Designing a nanobody against a DUF6557 family protein

The target is a DUF6557 family protein from uncultured Ruminococcus sp., possibly one domain of it: MLFLELLNKCDEEKLVKQYLLLKETSNSHVEQKIREVIADLKYNRIPVKFNMTMVLEKGVSEDGEEVDIIFLRDNEEEDNVYSFEGLPWGAIMGCEVEEKSLTEIGSNERFAALVLFEMTYFGYSDDDVQRRIAKMLEEEATPKPLQ

The starting nanobody, numbered sequentially along its chain, is: QVQLVESGGGLVQAGGSLRLSCAASGRISSNYAIGWFRQAQGKEREFVATIFLKLRIKYYTNSVKGRFTISRDDATNTVYLQMNSLKPEDTAIYYCAAREPGIFRNIRRPEDYDYWGQGTQVTVSS

Predicted complex (target, then binder):
């Protein structure tokens, strides 16, 4: 299933609780912000369908503890594995979710919270993408200093 | 512009330990990934470990899990690779690499890293 379909199946209160646990906060502004992000993803975006699958991997925290991390696997070249770094949020919504990874985590809300956590940490919102495009165009138009 | 300088390589007996250092100069944002690759003679560079600076999460190739530890000193922009229980098959040139944030960058592919150190030789004798 697509991640958007998984997100629509989630209990929002459980999802928000799992996200706040990952952020290690009870801050009401953080809670309000993630609820706004969830609403935006569900109702205001058209996901770009990507040929990628969300897979569960194991990382290590600073304290040496095993942690869950979600990577994107290329469906055509399975050795190609990507982080969410710089990925537009609309593209993430168009990725598939590996059923084995869902089974291993055991919770739709926890899986979606990991995705939201990594997406909000590493991904580019539409505003971030537009700022990067504008900066690139400005650099092309600006004369470079002589060296 | 980012420059990377590795140090700490050398000759060590099997079962021994080494600590590699990667000193980064220049401005590195929290969105960069810094990692270690290695290249044995006659082989391609292969992924060893990475640290995601923003999340502070470490990820390892399977053959080094439990033996190698990647770490970072934020104050000095230095990344370390602690290598324990070394084996002859760990013999390689070890490279530090950094990559800028980007779209669709493979964390395991050397071609997706923007900055490279000169490498440091690690030789593990039996």
């Amino acid at each position: 299933m697509l991640f958007l379909e998984l997100l629509n199946k989630c209990d929002e209160e459980k999802l928000v609780k799992q996200y706040l646990l990952l952020k290690e906060t009870s801050n009401s502004h953080v809670e309000q912000k993630i609820r706004e992000v969830i609403a935006d993803l569900k109702y205001n975006r058209i996901p770009v369908k990507f040929n990628m699958t969300m897979v569960l991997e194991k990382g290590v925290s600073e304290d040496g503890e095993e942690v869950d991390i979600i990577f994107l696997r290329d469906n055509e070249e399975e050795d190609n594995v990507y982080s969410f770094e710089g990925l537009p949020w609309g593209a993430i919504m168009g990725c598939e979710v590996e059923e084995k990874s869902l089974t291993e985590i055991g919770s739709n809300e926890r899986f979606a919270a990991l995705v939201l956590f990594e997406m909000t940490y590493f991904g580019y919102s539409d505003d971030d993408v537009q700022r990067r495009i504008a900066k690139m165009l400005e650099e092309e138009a600006t004369p470079k200093p002589l060296q | 512009q980012v420059q990377l300088v590795e140090s700490g390589g050398g000759l060590v007996q099997a079962g021994g330990s080494l600590r590699l250092s990667c000193a980064a100069s220049g401005r590195i944002s929290s969105n960069y990934a810094i990692g270690w690759f290695r290249q044995a003679q006659g082989k391609e560079r292969e992924f060893v470990a990475t640290i995601f600076l923003k999340l502070r999460i470490k990820y390892y190739t399977n053959s080094v899990k439990g033996r190698f530890t990647i770490s970072r000193d934020d104050a000095t922009n230095t990344v370390y690779l602690q290598m324990n229980s070394l084996k002859p098959e760990d013999t390689a040139i070890y490279y530090c690499a950094a990559r800028e944030p980007g779209i669709f960058r493979n964390i395991r592919r050397p071609e997706d890293y923007d900055y490279w150190g000169q490498g440091t030789q690690v030789t593990v004798s039996s």

All structures and shifts in binding here are computer predictions, not measurements.

Would L55R/I107D likely compromise the binder's hold on the target? Unlikely; the predicted hold stays about the same, and the starting design remains the reference. In the binder's CDR2, R55 lies against the target's helical F117, Y121 and F122, as leucine does, and adds a salt bridge to its E118. In CDR3, D107 gives up isoleucine's contacts with the target's F71 and S83 and its backbone hydrogen bond to V81. A gain may offset a loss, but neither change is tested alone.

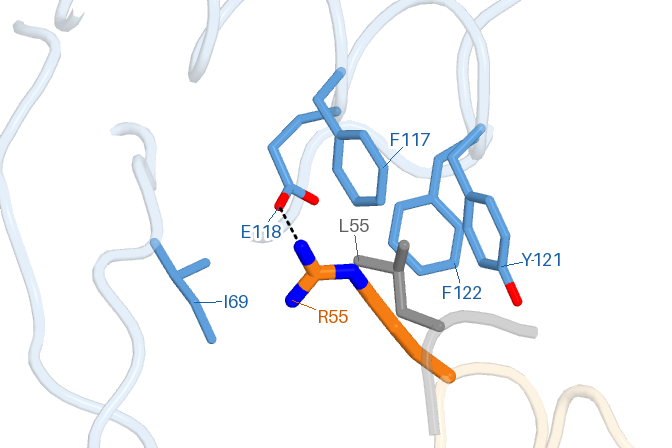
L55R near the target's F117, E118, Y121 and F122, with the old side chain gray, the new one orange and target residues blue. Each close-up shows one of several predicted models, with close polar atoms joined by dashes; only those that persist from model to model count as bonds in the text.

With L55F/I57L, does the binder become less sticky toward the target? Yes, it is predicted to be far less sticky, and the reference stands. In the reference, the binder's L55 meets the target's aromatic helix residues, while its I57, also in CDR2, rests on the target's V67. The variant cannot be placed reliably, so its contacts are unknown. Both replacements are hydrophobic, which suggests that shape matters too.

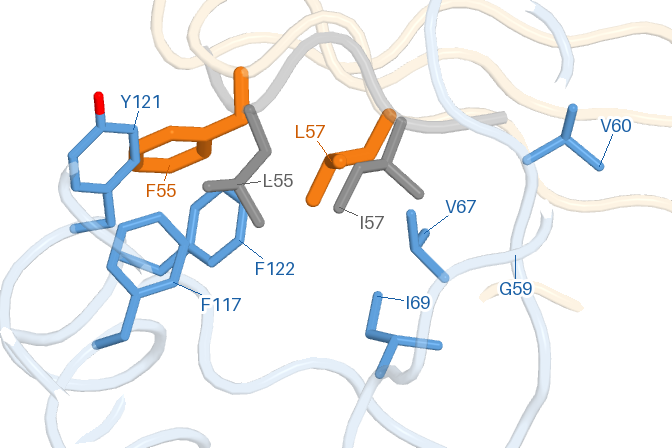
L55F/I57L laid onto the earlier design's pose, near the target's V67, F117, Y121 and F122.

Is binding preserved in the I57F/F104W variant? No, predicted binding falls sharply, and both changes are dropped. The binder's I57 contacts the target's V67, and its F104, in CDR3, sits in a hydrophobic patch formed by the target's F50, M52 and L87. No dependable bound structure emerges for the variant. Both side chains grow, so crowding at either site is plausible.

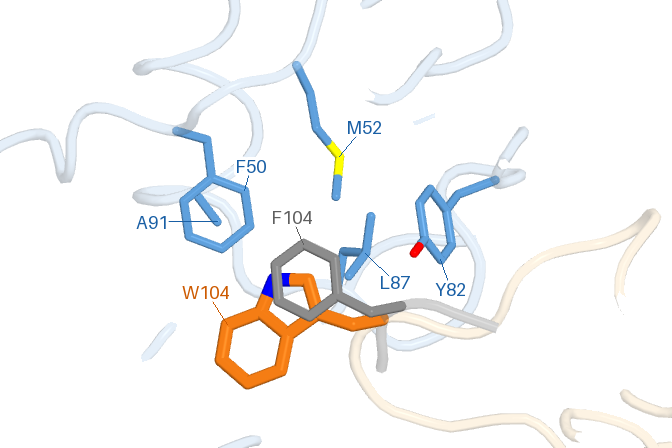
F104W beside the target's F50, M52, Y82 and L87.

Would F52G likely weaken the binder's grip? Yes, the predicted grip weakens, and the reference is unchanged. The binder's F52, in CDR2, lies against the target's F71, S83 and F122. With glycine, the binder's position becomes uncertain. Removing the ring probably leaves a gap between the target's phenylalanines and may loosen the loop.

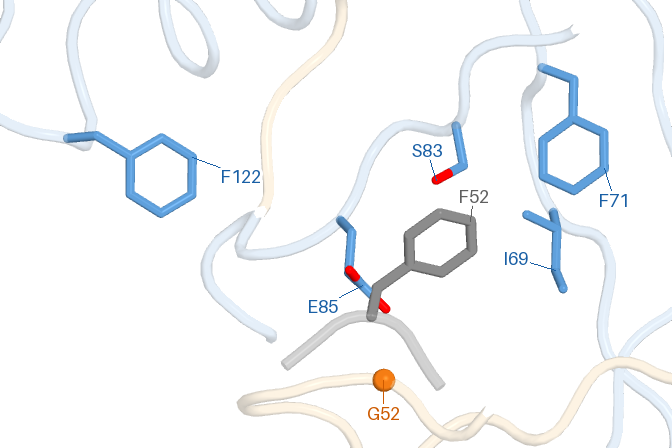
F52G near the target's F71, S83 and F122.

Does K54F/G102M make the binder less sticky? No, it is predicted to be stickier, and this design becomes the reference. In the binder's CDR2, K54 touches the target's Y121 and hydrogen-bonds to its backbone; F54 loses that bond but rests against both Y121 and F122. In CDR3, M102 only grazes the target's E85 and R132, much as glycine grazes E85 and G86. A ring among aromatic neighbors is a plausible source of the gain, though the two changes cannot be separated.

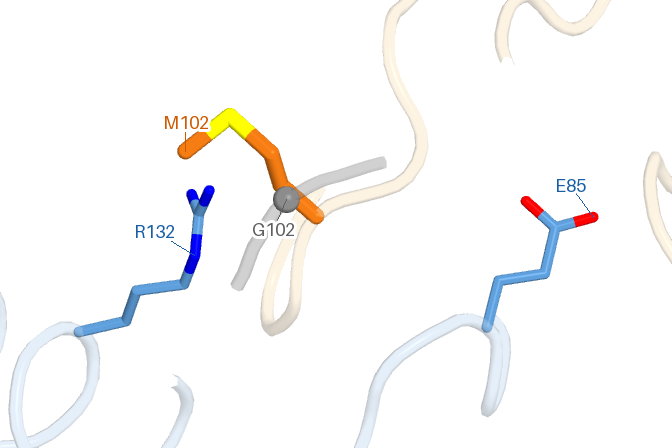
G102M near the target's E85 and R132.

Does binding survive K58S/D112E? It is predicted to survive and improve, so both changes join the reference. In the binder's CDR2, S58 keeps lysine's backbone hydrogen bond with the target's V60, and its side chain adds a bond to the same backbone. A short hydroxyl group suits such an exposed strand edge. The binder's position 112, in CDR3, has no lasting target contact before or after, making serine the likelier contributor, although an indirect effect of E112 remains possible.

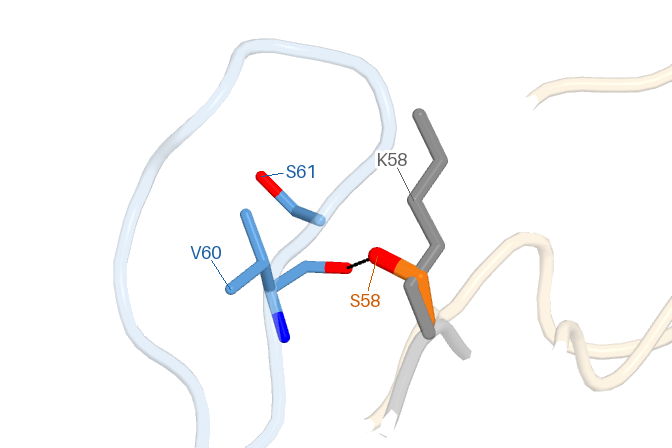
K58S beside the target's V60 and S61.

Would Y59D likely compromise the hold? Yes, the predicted hold is much weaker, and tyrosine stays. The binder's Y59, in CDR2, lies against the target's strand residues E57 and F71. The model finds no trustworthy placement for the variant. Aspartate removes a broad ring and brings a negative charge near a glutamate, either of which could be costly.

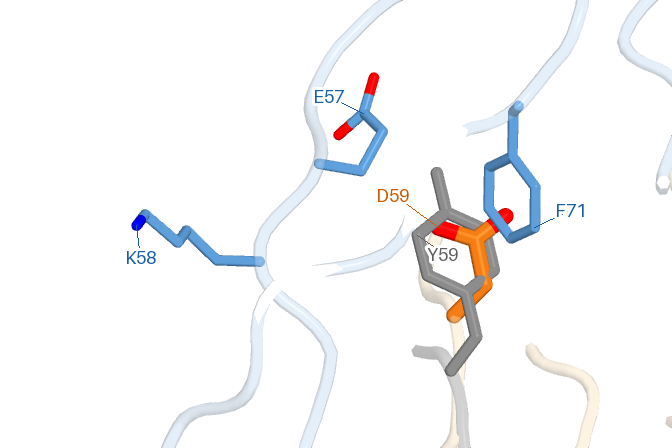
Y59D near the target's E57, K58 and F71.

With F54I/F104Y, is the binder less sticky? Yes, predicted stickiness declines, and the reference holds. The binder's I54 still touches the target's Y121, as F54 does. Its F104 contacts the target's F50, M52, L72, Y82 and L87 and forms a backbone hydrogen bond with E85, whereas Y104 retains only M52, Y82 and L87. The added hydroxyl may fit this oily patch poorly, though I54 could share the blame.

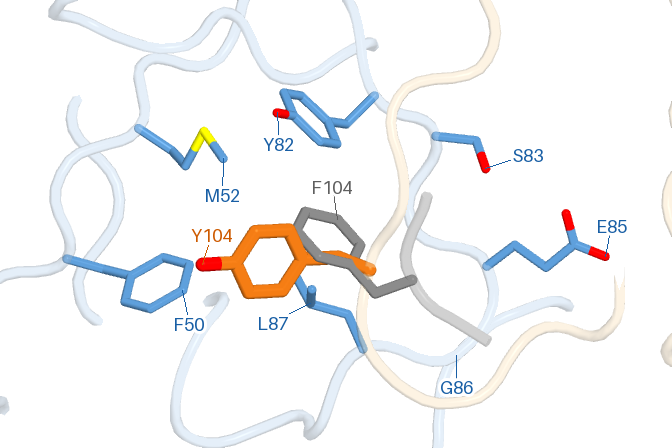
F104Y among the target's F50, M52, Y82, E85 and L87.

Is binding preserved in the S58L/M102G variant? No, it is predicted to drop steeply, and neither change is kept. The binder's L58 retains the backbone pairing with the target's V60 but lacks serine's extra hydrogen bond. In the current reference, the binder's M102 rests against the target's Y124; G102 loses that contact while keeping the backbone bonds to E85 and Y124. Both side-chain losses may matter, and a new salt bridge from the binder's R72 to the target's E62 evidently does not make up for them.

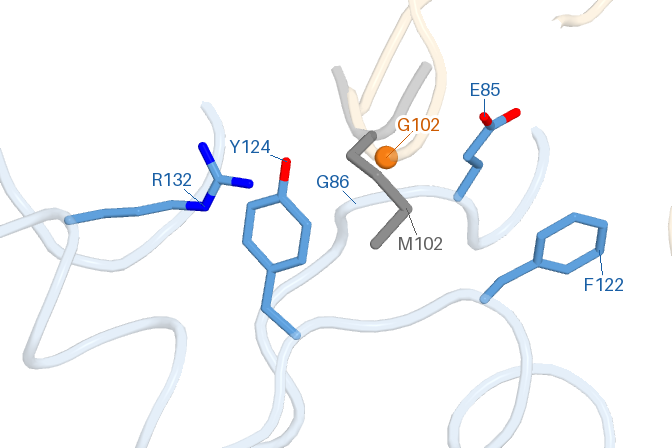
M102G near the target's E85, F122 and Y124.

Would I57V likely loosen the hold? Yes, the predicted hold loosens, so isoleucine stays. Either residue at the binder's position 57 touches the target's G59 and V67, so the contacts alone do not explain the decline. Valine is shorter by a carbon and may fill the space less snugly.

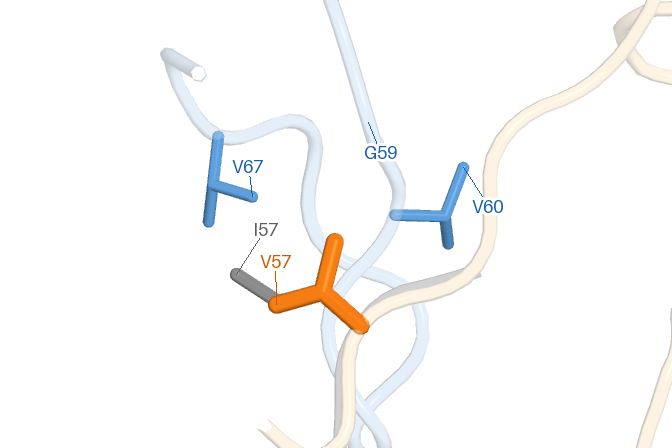
I57V beside the target's G59, V60 and V67.

Does the binder become less sticky with F104M/N106D? Yes, far less by prediction, and the reference is retained. The binder's F104 occupies the hydrophobic patch, while its N106, also in CDR3, hydrogen-bonds to the target's N80 and lies against N80 and Y82. How the variant would sit is unresolved. Methionine lacks the flat ring, and aspartate puts a negative charge near the target's acidic loop of E77, E78 and D79, so either could be responsible.

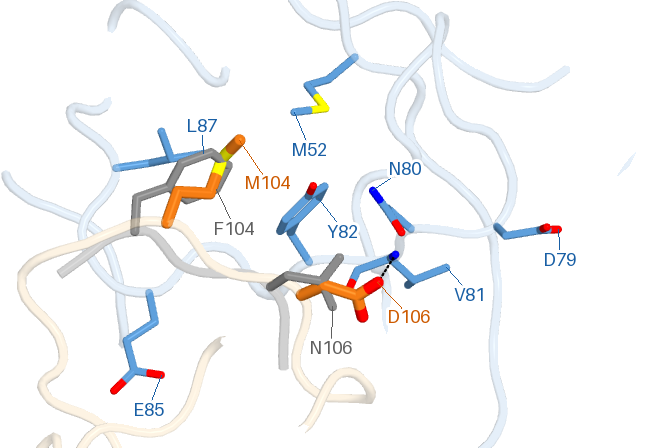
F104M/N106D near the target's M52, N80, Y82 and L87.

Is binding maintained with N31R/F104N? No, predicted binding is greatly reduced, and both changes are discarded. In the binder's CDR1, N31 has no stable target contact, and R31 only brushes the target's E85. The binder's N104 merely skims the target's F50, M52 and Y82, losing phenylalanine's extensive contact, and its M102 loses its bonds to E85 and Y124. A small polar residue in the hydrophobic patch is the likelier cause, though it is not tested alone.

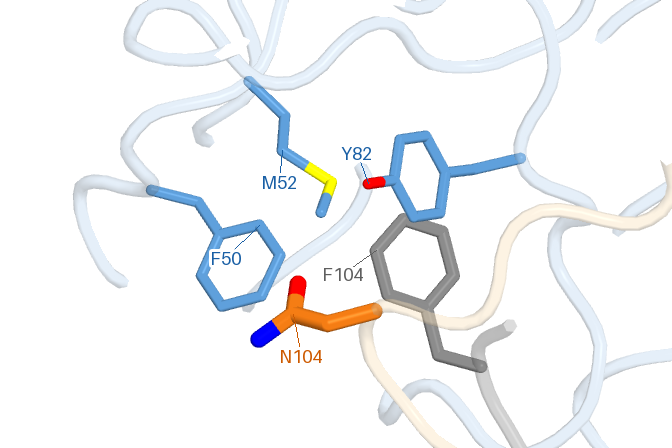
F104N near the target's F50, M52 and Y82, with the old binder laid onto the new pose.

Would Y59F/P101A likely compromise the hold? Yes, severely according to the prediction, and the reference stays. The binder's Y59 meets the target's E57 and F71, while its P101, in CDR3, makes only glancing contact with the target's E85. The variant has no reliable bound arrangement, and the old contacts do little to explain why. Tyrosine's hydroxyl may matter, or proline may keep CDR3 in shape.

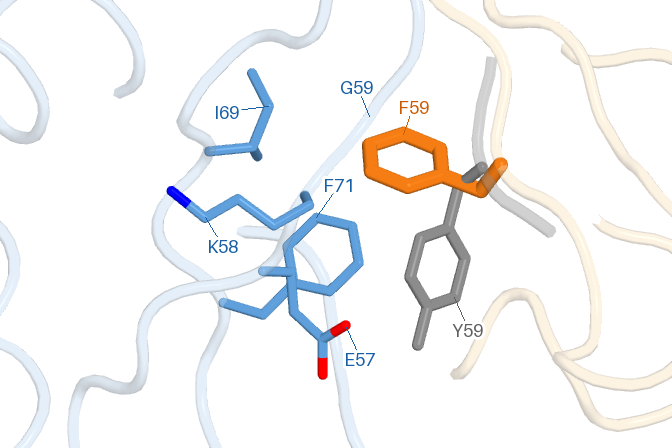
Y59F near the target's E57, I69 and F71.

With I57Q/S58A, does the binder lose stickiness? Yes, the predicted loss is large, and neither change is carried forward. The binder's I57 rests on the target's G59 and V67, and its S58 hydrogen-bonds to the backbone of the target's V60. The model cannot settle where the variant sits. Glutamine makes a hydrophobic contact polar and alanine removes the bonding hydroxyl, which together may undermine the pairing with this strand.

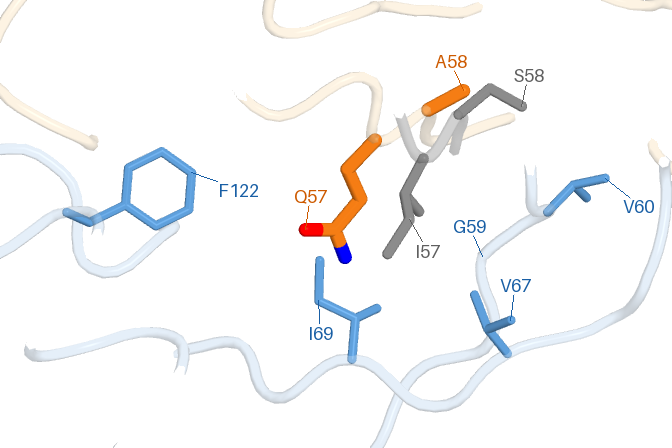
I57Q/S58A laid onto the earlier design's pose, near the target's G59, V60 and V67.

Is binding preserved in the I107K variant? No, it is predicted to be much poorer, so isoleucine remains. The binder's I107 lies against the target's F71 and V81 and forms a backbone hydrogen bond with V81. No convincing complex is predicted with lysine, whose long, charged side chain may suit this hydrophobic spot badly. Charge alone is an incomplete explanation, since aspartate here is tolerated alongside L55R.

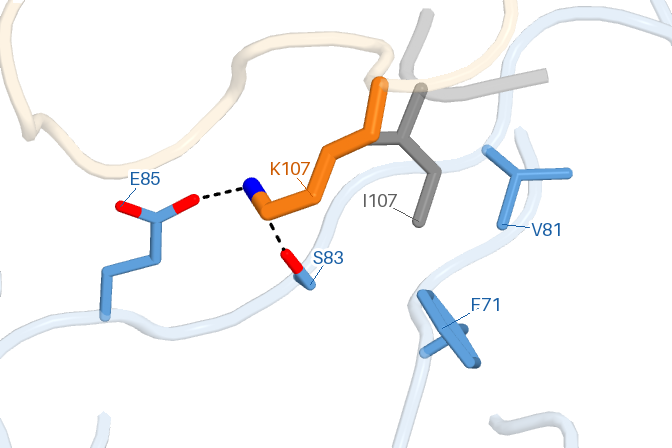
I107K near the target's F71, V81 and S83.

Would I103V likely compromise the hold? Unlikely; the predicted hold tightens, and this design becomes the reference. At the binder's position 103, in CDR3, both isoleucine and valine only brush the target's E85 and G86, and the neighboring M102 loses its backbone bond to the target's Y124. The contacts do not account for the gain; perhaps the smaller residue lets the loop settle more easily.

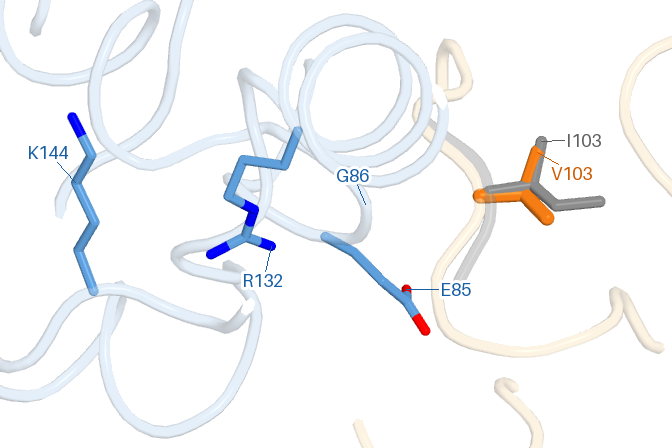
I103V near the target's E85 and G86.

Does Y59R leave the binder less sticky? Yes, much less in the prediction, and the reference is unchanged. The binder's Y59 rests against the target's F71, and with arginine the binding position is left in doubt. Since both aspartate and arginine fare badly here, losing the tyrosine probably matters more than the sign of the charge.

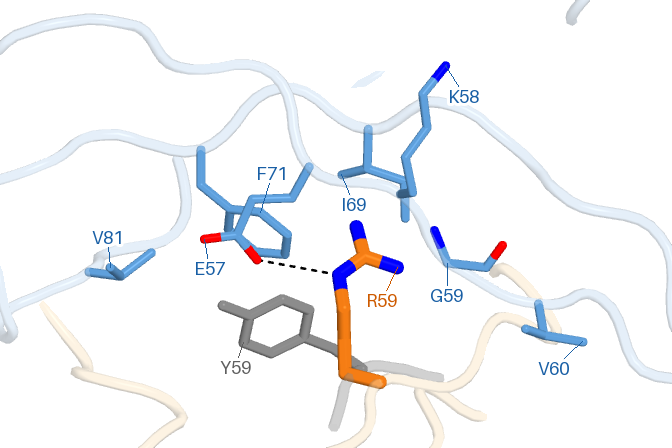
Y59R near the target's E57, I69 and F71.

The best design overall carries K54F/K58S/G102M/I103V/D112E and is predicted to bind far better than the start, with moderate confidence in its modelled interface.

Its sequence is: QVQLVESGGGLVQAGGSLRLSCAASGRISSNYAIGWFRQAQGKEREFVATIFLFLRISYYTNSVKGRFTISRDDATNTVYLQMNSLKPEDTAIYYCAAREPMVFRNIRRPEEYDYWGQGTQVTVSS

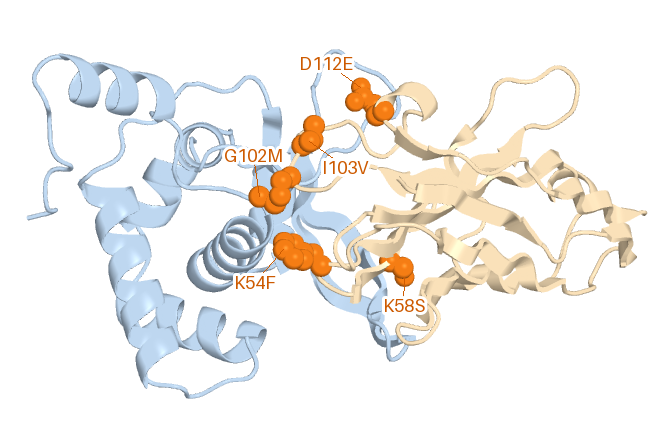
The whole final complex, with the target pale blue, the binder pale orange and the side chains that differ from the start shown as orange spheres.

The predictions favor a binder that grips this target through CDR2 and CDR3. In CDR2, they favor phenylalanine at 52 against the target's F71 and F122, isoleucine at 57 against V67, and tyrosine at 59 against F71, each supported by a single change. Changes made in pairs also point to an aromatic residue at the binder's 54 beside the target's Y121, and a serine at 58 bonding to the backbone of V60. The binder's L55 covers the target's aromatic helix, where arginine may also serve.

In CDR3, the predictions favor phenylalanine at 104 in the target's patch of F50, M52, L72, Y82 and L87, although every replacement there comes with a second change. They also favor isoleucine at 107 against the target's F71 and V81, valine at 103 and, less certainly, methionine at 102. The binder's R56, R99, R108 and R109 form modelled salt bridges with the target's E62, E85, D79 and E77, respectively, but their contributions are untested.

The predictions argue against removing the ring at the binder's 52, placing a charge at 59 or lysine at 107, and reshaping 57 or 104, where even designs with close chemical relatives fare worse.